# Reworking a Nanobody Against a Putative Lipoprotein

The target is a putative lipoprotein from a Campylobacterota bacterium; the sequence shown may be one domain of it.

Target sequence: MKPQPKKESWVVLIKSPKIKFHDIGYIIKDGEDVTLQLYSAGTAVESFEINHFICTRDGCMRKSSFNAEYLNSAYDDDLLKDLLMRRPIFDGKNLQKLQDGFEQKIKSKEYDILYKVTVDTLYFKDKKNHILFKLKRQ

Starting nanobody, numbered, like the target, sequentially along the chain shown: QVQLQESGGGLVQAGGSLRLSCAASGSISSMYRMGWYRQAPGKQREFVAISSGRGTLYAGSVKGRFTISRDNAKNTVYLQMNSLEPEDTAVYYCNVRRFTTNYWGQGTQVTVSA

Folding the sequences together gives this model.
Amino acid sequence: MKPQPKKESWVVLIKSPKIKFHDIGYIIKDGEDVTLQLYSAGTAVESFEINHFICTRDGCMRKSSFNAEYLNSAYDDDLLKDLLMRRPIFDGKNLQKLQDGFEQKIKSKEYDILYKVTVDTLYFKDKKNHILFKLKRQ
Amino acid sequence: QVQLQESGGGLVQAGGSLRLSCAASGSISSMYRMGWYRQAPGKQREFVAISSGRGTLYAGSVKGRFTISRDNAKNTVYLQMNSLEPEDTAVYYCNVRRFTTNYWGQGTQVTVSA
Repeated sequence: MKPQPKKESWVVLIKSPKIKFHDIGYIIKDGEDVTLQLYSAGTAVESFEINHFICTRDGCMRKSSFNAEYLNSAYDDDLLKDLLMRRPIFDGKNLQKLQDGFEQKIKSKEYDILYKVTVDTLYFKDKKNHILFKLKRQ
Repeated sequence: QVQLQESGGGLVQAGGSLRLSCAASGSISSMYRMGWYRQAPGKQREFVAISSGRGTLYAGSVKGRFTISRDNAKNTVYLQMNSLEPEDTAVYYCNVRRFTTNYWGQGTQVTVSA
């Protein structure tokens, strides 16, 4: 028996070279498949569907191609999926438990990441690539 | 509302070919994702091929044997299936995505005999 997909409402902030967005989004989980839908003034303006590929409003692409175009080519294939599932990234590298969640600080030549997840929030920032992704439960 | 009409399924011997068609009706604008999925008995529905604004993608198990093509003027997608194997036996579903909404056809049976 397959559970009904869970839909969660979030205030979504995205600041990156490719995307700027600050409004309501929905995260829909269906097993290991996850979708982020972005709305502006009640109108859907973008969707990121993650399964074997990542599909945007413009079409579907390999996860590595998505990372190269929208994020950073050095990120692992599961980075966006892990963010939307609010679970550890990079296989849990440098994971530190917090009172109400967890934190990872991950640095390399290619990125400089602070990632923090609580029950009601998510904060992801890569200072080297100028990417900010935040969720706050509505 | 979009309605989907699949056709072209049937029984074929291994090594043979079939061409599936999926015509979408109703009010459709351009920029829709169109594709094929399949479900064999006792298995979950799996991706086969997608044609979108970013080109085409294939499942590894069908790459080189199946070809998706698209006629945007007719809102129709085709799946040319060559070198069919018994493992390709499944119900094939057409899928059309209008931004945040998915439309599915009722499916067409493809049976590949040894």

Every structure and every binding outcome described here comes out of a computer model; none has been measured at the bench.

## 1. R54K/F99M

This candidate carries two edits. Arg54, in CDR2 of the nanobody, lies against the target's Asp58, Gly59 and Met61 and forms a salt bridge with the target's Glu69. Phe99, in CDR3, covers the target's Ala44, Val45, Glu46 and Arg57. The edits exchange one positive side chain for another and an aromatic ring for a flexible, unbranched hydrophobic chain.

Computed binding goes up, and the double mutant becomes the parent sequence. Lys54 keeps all of Arg54's contacts, including the salt bridge, and Met99 keeps all of Phe99's. The nanobody's Arg97 now also rests against the target's Glu49, which it already pairs with by charge. Both edits probably work because they preserve the character of each contact, though their separate shares are unknown.

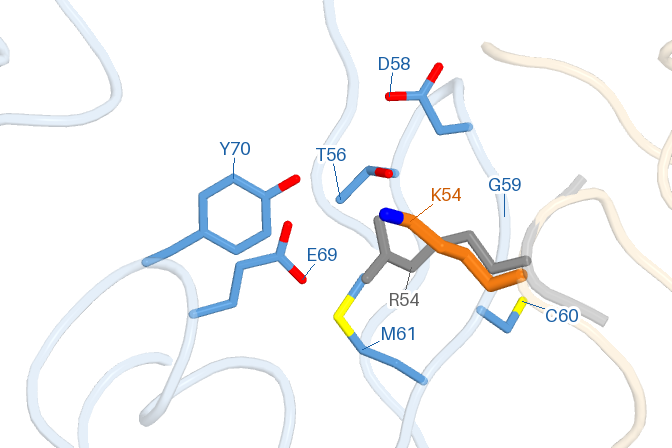
R54K, with the old side chain in gray, the new one in orange, and target residues including Asp58, Gly59, Met61 and Glu69 in blue. Here and below, any dashes link polar atoms that lie close in one sampled model; the text goes by what most predictions agree on, which may be fewer bonds.

## 2. G53S

Gly53 sits in CDR2, between two residues that hold the target. Having no side chain, it makes only slight contact with the target's Asp58 and Gly59. The edit adds a small, polar side chain.

The change is predicted to weaken binding severely, so the parent sequence stays. The model no longer finds a placement it trusts, and no new contacts can be read for Ser53. A likely reason is size: even a small side chain may crowd a spot this close to the target.

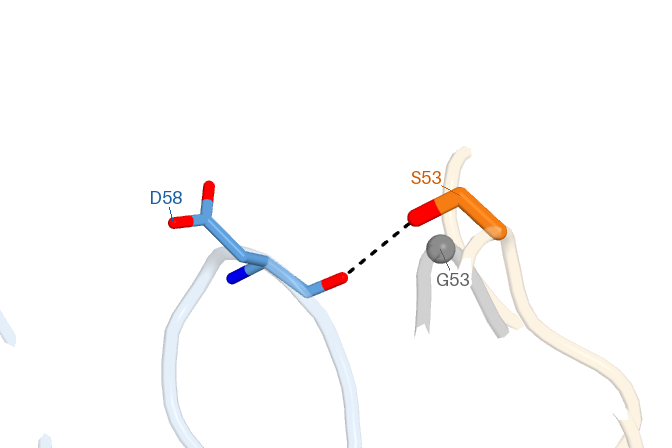
G53S beside the target's Asp58.

## 3. S52G/G53V

Here two neighboring CDR2 residues change. Ser52 touches the target's Gly59, and its side chain hydrogen-bonds to the backbone of the target's Cys60. Gly53 again only skims Asp58 and Gly59. One edit strips away a side chain, and the other adds a branched, hydrophobic one.

Predicted affinity falls steeply, and the parent sequence is retained. With no reliable pose, neither new residue can be assigned contacts. Gly52 cannot make the side-chain hydrogen bond that Ser52 made, and Val53 puts bulk where glycine had none; either could contribute, and the pair does not separate them.

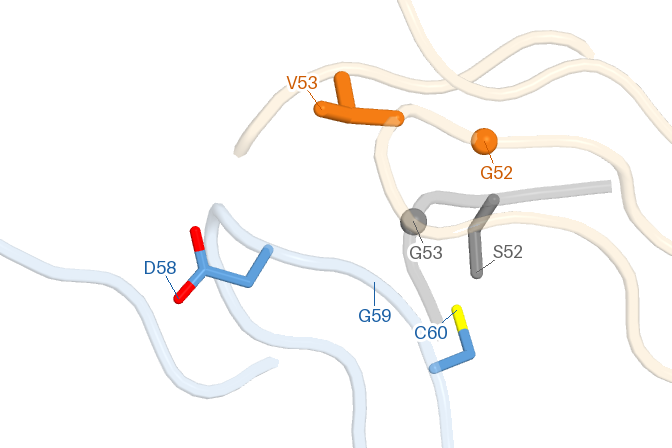
S52G/G53V near the target's Asp58, Gly59 and Cys60.

## 4. S29N/M31K/G53S

Three edits are combined. Ser29 and Met31, both in CDR1, have no steady contact with the target, while Gly53 lies close to the target's Asp58 and Gly59. The candidate enlarges a polar residue, introduces a positive charge, and repeats the serine at position 53.

Computed binding goes down by a wide margin; the parent sequence remains in place. The model offers no dependable pose for any of the three. G53S alone gives a similarly large loss, so it may account for much of this one, but the combination says nothing firm about S29N or M31K.

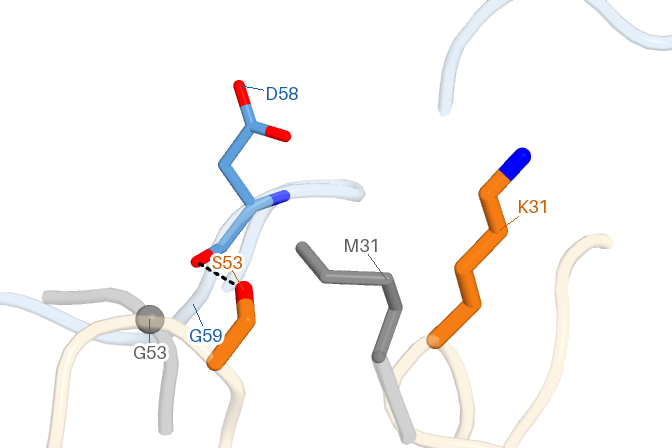
G53S and M31K near the target's Asp58 and Gly59.

## 5. L57I/T100L

Leu57, in CDR2, nestles among the target's Phe53, Cys60, Met61 and Arg62. Thr100, in CDR3, leans on the target's Gln37. The first edit only reshapes a hydrophobic side chain; the second replaces a small polar one with a larger hydrophobic one.

The pair is predicted to weaken binding strongly, and the parent sequence is unchanged. The interface is not placed with confidence, so the fate of these contacts is unclear. Both new side chains look compatible with their surroundings, and the known contacts do not explain the size of the drop.

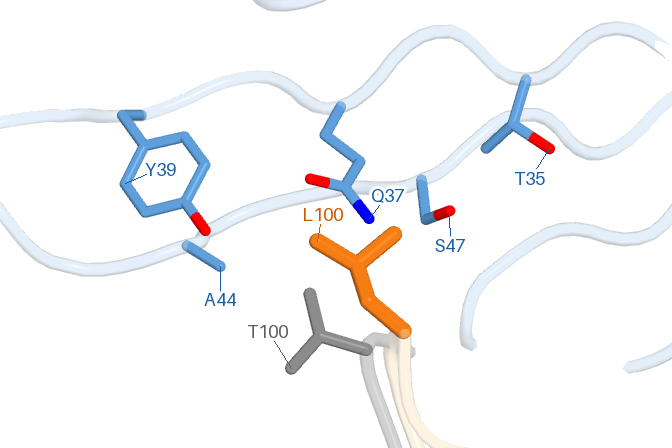
T100L, laid onto the earlier design's pose, near the target's Gln37 and Ala44.

## 6. R97L

Arg97, in CDR3, packs against the target's Glu49 and forms a salt bridge with it. Leucine takes up space but carries no charge.

Predicted affinity drops sharply, and the parent sequence stands. No trustworthy pose emerges for Leu97. The plainest inference is electrostatic: a hydrophobic side chain cannot pair with the negative Glu49.

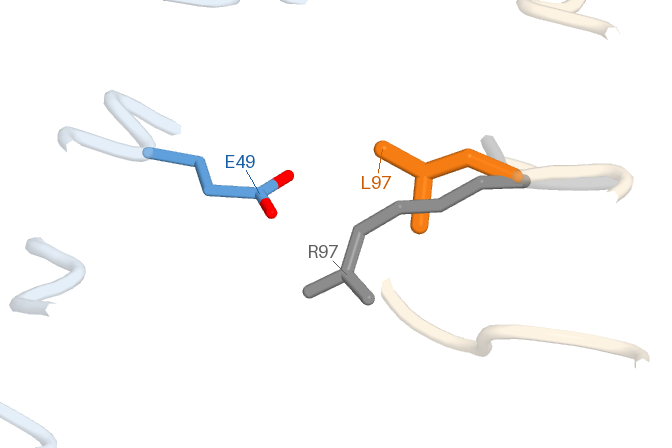
R97L, laid onto the earlier design's pose, beside the target's Glu49.

## 7. R97N

The same CDR3 arginine, with its packing and salt bridge to the target's Glu49, is now replaced by asparagine, which is shorter and polar but uncharged.

Computed binding goes down, though less drastically than with leucine, and the parent sequence is kept. This time the model does place the residue, and Asn97 only grazes Glu49. Polarity alone appears to be a poor substitute for a positive charge that reaches the acid.

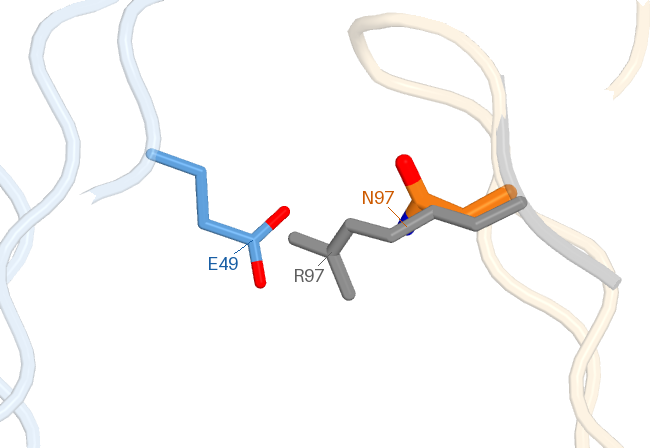
R97N beside the target's Glu49.

## 8. S29N

This edit tests CDR1 position 29 by itself. Ser29 has no steady contact with the target, and asparagine is a somewhat larger polar residue.

Even so, the edit is predicted to weaken binding by a large amount, leaving the parent sequence as it was. The model cannot settle on a pose. Since the old residue touches nothing on the target, the contacts offer no explanation.

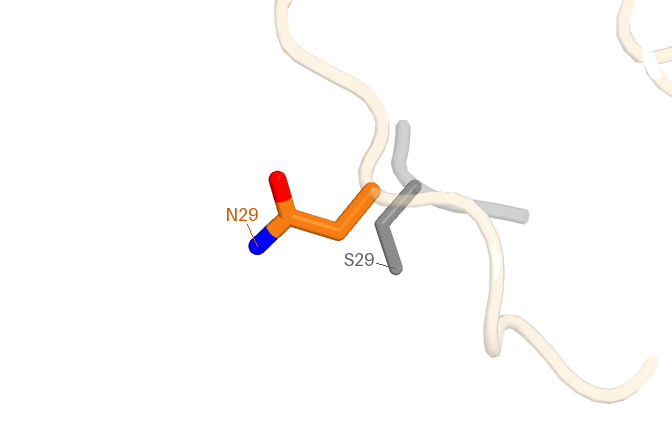
S29N, with no target residue close enough to be drawn.

## 9. M31K

Met31, also in CDR1, likewise lacks a steady target contact. The edit replaces its hydrophobic side chain with a long, positively charged one.

Predicted affinity falls far below that of the parent sequence, which is carried on. No confident placement is available for Lys31. Here too the contacts leave the result unexplained; it shows only that this lysine does not help in this particular background.

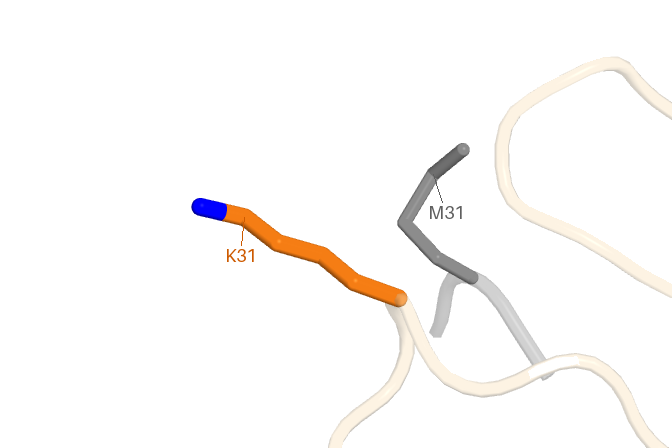
M31K, with no target residue close enough to be drawn.

## 10. R97Q

Position 97 changes once more. Arg97 still packs on the target's Glu49 and pairs with its charge. Glutamine is longer than asparagine but equally uncharged.

Computed binding goes down heavily, and the parent sequence holds. The pose is too uncertain to assign Gln97 any contacts. Leucine, asparagine and glutamine all lack arginine's positive charge and all lose, which supports the salt bridge as the key feature. Why glutamine fares worse than asparagine is not clear.

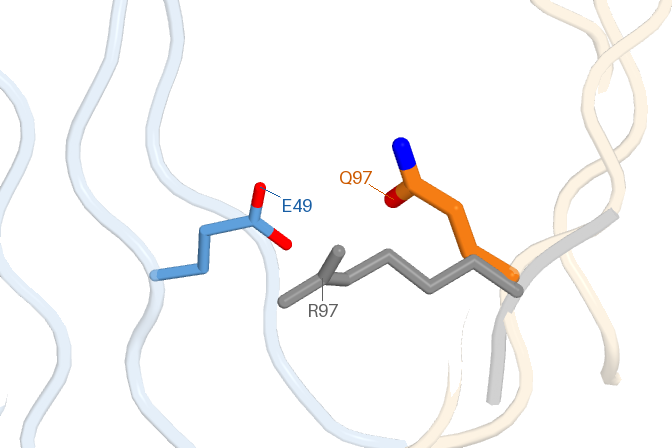
R97Q, laid onto the earlier design's pose, beside the target's Glu49.

## 11. T100W

Thr100, in CDR3, rests on the target's Gln37. The edit replaces this small side chain with tryptophan, the largest of the standard set.

The substitution is predicted to weaken binding greatly, so the parent sequence persists. The model gives no reliable position for Trp100. Its sheer bulk may be more than the site accommodates.

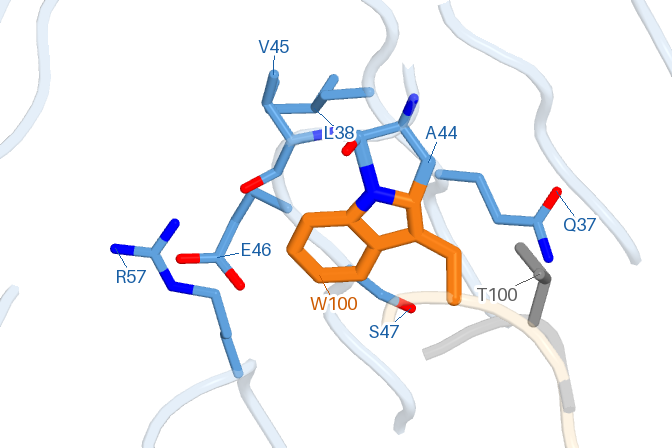
T100W near target residues including Gln37, Ala44, Val45 and Arg57.

## 12. K54Y/L57Y

Two CDR2 residues become tyrosine. Lys54 lies along the target's Asp58, Gly59 and Met61 and holds a salt bridge with Glu69. Leu57 fills a space among the target's Phe53, Cys60, Met61 and Arg62.

Predicted affinity declines by a large step, and the parent sequence is not replaced. Neither tyrosine has a dependable pose. Tyr54 lacks the positive charge that pairs with Glu69, a probable handicap, but the joint test cannot say how much of the loss belongs to Tyr57.

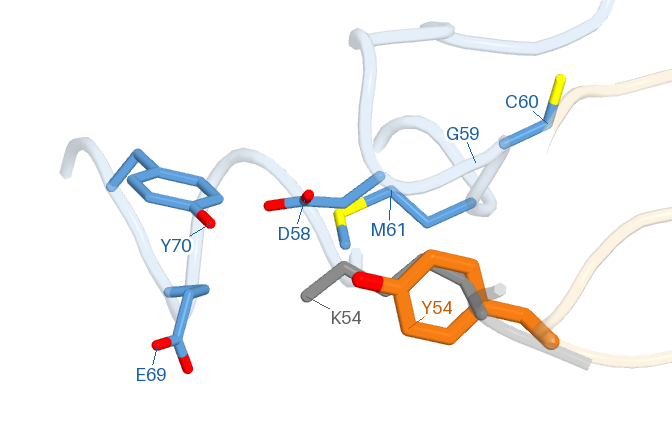
K54Y near target residues including Asp58, Gly59, Met61 and Glu69.

## 13. M99Y

Met99, in CDR3, spreads over the target's Ala44, Val45, Glu46 and Arg57. Tyrosine brings back an aromatic ring at this position, now with a hydroxyl group.

Computed binding goes down markedly; the parent sequence continues. The model does not commit to a pose for Tyr99. The starting design's Phe99 made the same contacts as Met99, so a ring is not excluded in itself; the added polar group may be what fits poorly.

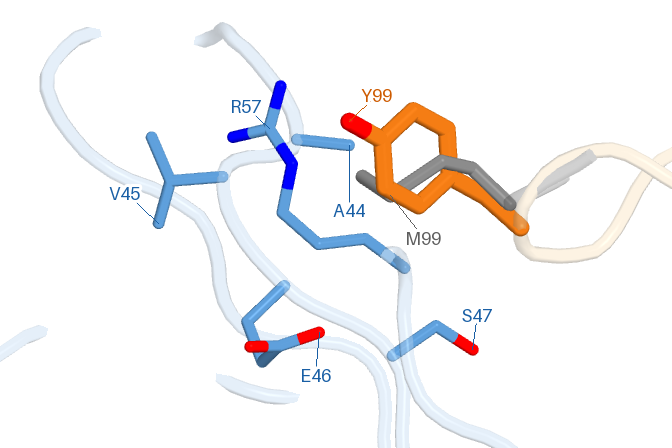
M99Y, laid onto the earlier design's pose, near target residues including Ala44, Val45, Glu46 and Arg57.

## 14. M31K/R33A/L57I

Three edits arrive together. Met31, in CDR1, has no steady target contact. Arg33, also in CDR1, forms a salt bridge with the target's Glu49 and packs on Cys60. Leu57, in CDR2, contacts the target's Phe53, Cys60, Met61 and Arg62. The candidate adds one positive charge, removes another, and reshapes a hydrophobic side chain.

The combination is predicted to strengthen binding, and it becomes the parent sequence. Lys31 just reaches the target's Asp58 and Gly59, Ala33 has only a faint contact with Cys60, and Ile57 keeps Phe53, Cys60 and Met61. Nearby, the nanobody's Ile50 gains contact with Phe53. Losing Arg33 may be affordable because Arg97 still pairs with Glu49. M31K alone lost badly, so the gain depends on its companions, but their shares are not resolved.

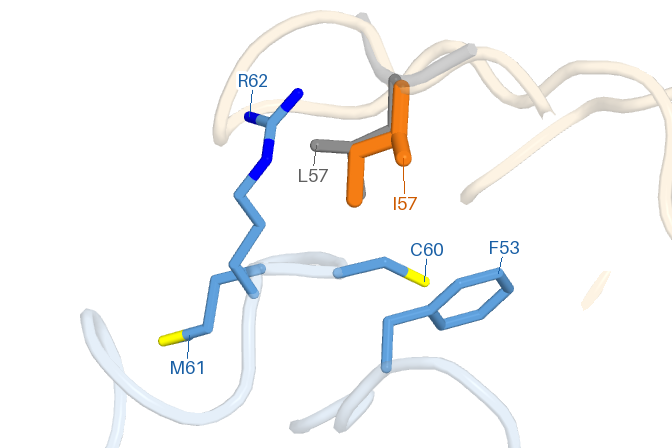
L57I near the target's Phe53, Cys60, Met61 and Arg62.

## 15. T100L

Thr100 still rests on the target's Gln37. The edit to leucine, seen earlier alongside L57I, now enters a background that already holds Ile57, Lys31 and Ala33.

Computed binding goes up, and this candidate replaces the parent sequence. Leu100 keeps Gln37 and adds the target's Ala44, a hydrophobic match that probably helps. Elsewhere, the nanobody's Phe47 gains contact with His52, and the side chain of its Arg98 hydrogen-bonds to the backbone of the target's Arg57, although the two arginines' like charges sit close together. Ile57 and Leu100 appeared together in the failed fifth candidate, so the background matters, for reasons the contacts do not reveal.

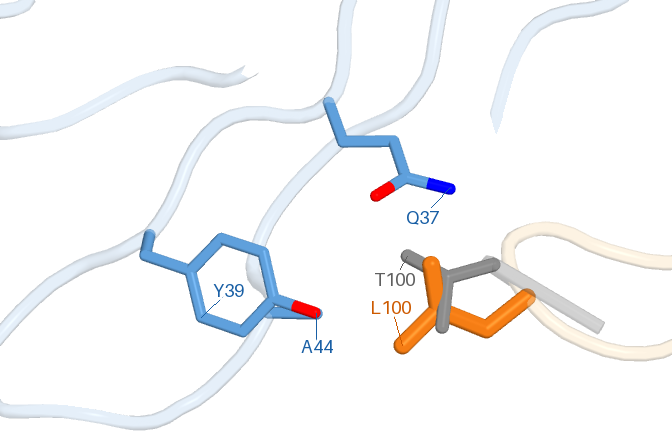
T100L near the target's Gln37, Tyr39 and Ala44.

## The final design

The last candidate is the best overall. It differs from the start by M31K, R33A, R54K, L57I, F99M and T100L, and its predicted affinity is far higher. The model has moderate confidence in the interface.

Final nanobody sequence: QVQLQESGGGLVQAGGSLRLSCAASGSISSKYAMGWYRQAPGKQREFVAISSGKGTIYAGSVKGRFTISRDNAKNTVYLQMNSLEPEDTAVYYCNVRRMLTNYWGQGTQVTVSA

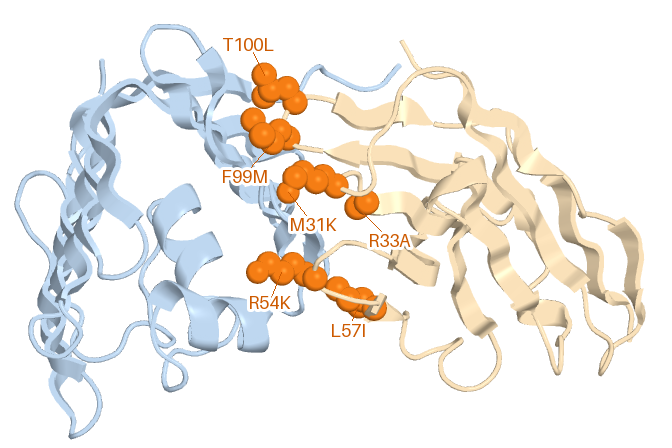
The whole final complex, with the target in pale blue, the binder in pale orange, and the side chains that differ from the start as orange spheres.

## What this target wants from a binder

The predictions favor a positive charge at two places. At binder position 97, arginine pairs with the target's Glu49, and all three uncharged replacements lose. At position 54, either arginine or lysine pairs with Glu69; tyrosine fails there, though only in a joint test. Arg33 seems dispensable while Arg97 remains, but its removal was never tested alone.

Hydrophobic contacts carry much of the rest. Position 57 suits leucine or isoleucine against the target's Phe53 and Met61. Position 99 accepts phenylalanine or methionine over Ala44 and Val45, but not tyrosine. Position 100 favors leucine beside Gln37 and Ala44 in the final background, while tryptophan fails in an earlier one.

In CDR2, the predictions favor keeping Gly53 bare, since every candidate with a side chain there loses heavily, and keeping Ser52 for its hydrogen bond to Cys60, although its loss was tested only together with G53V. In CDR1, S29N is best avoided even though Ser29 touches nothing on the target. M31K and T100L carry the broadest lesson: each appears in both losing and winning candidates, so an edit's predicted value belongs to its background as well as to its own chemistry.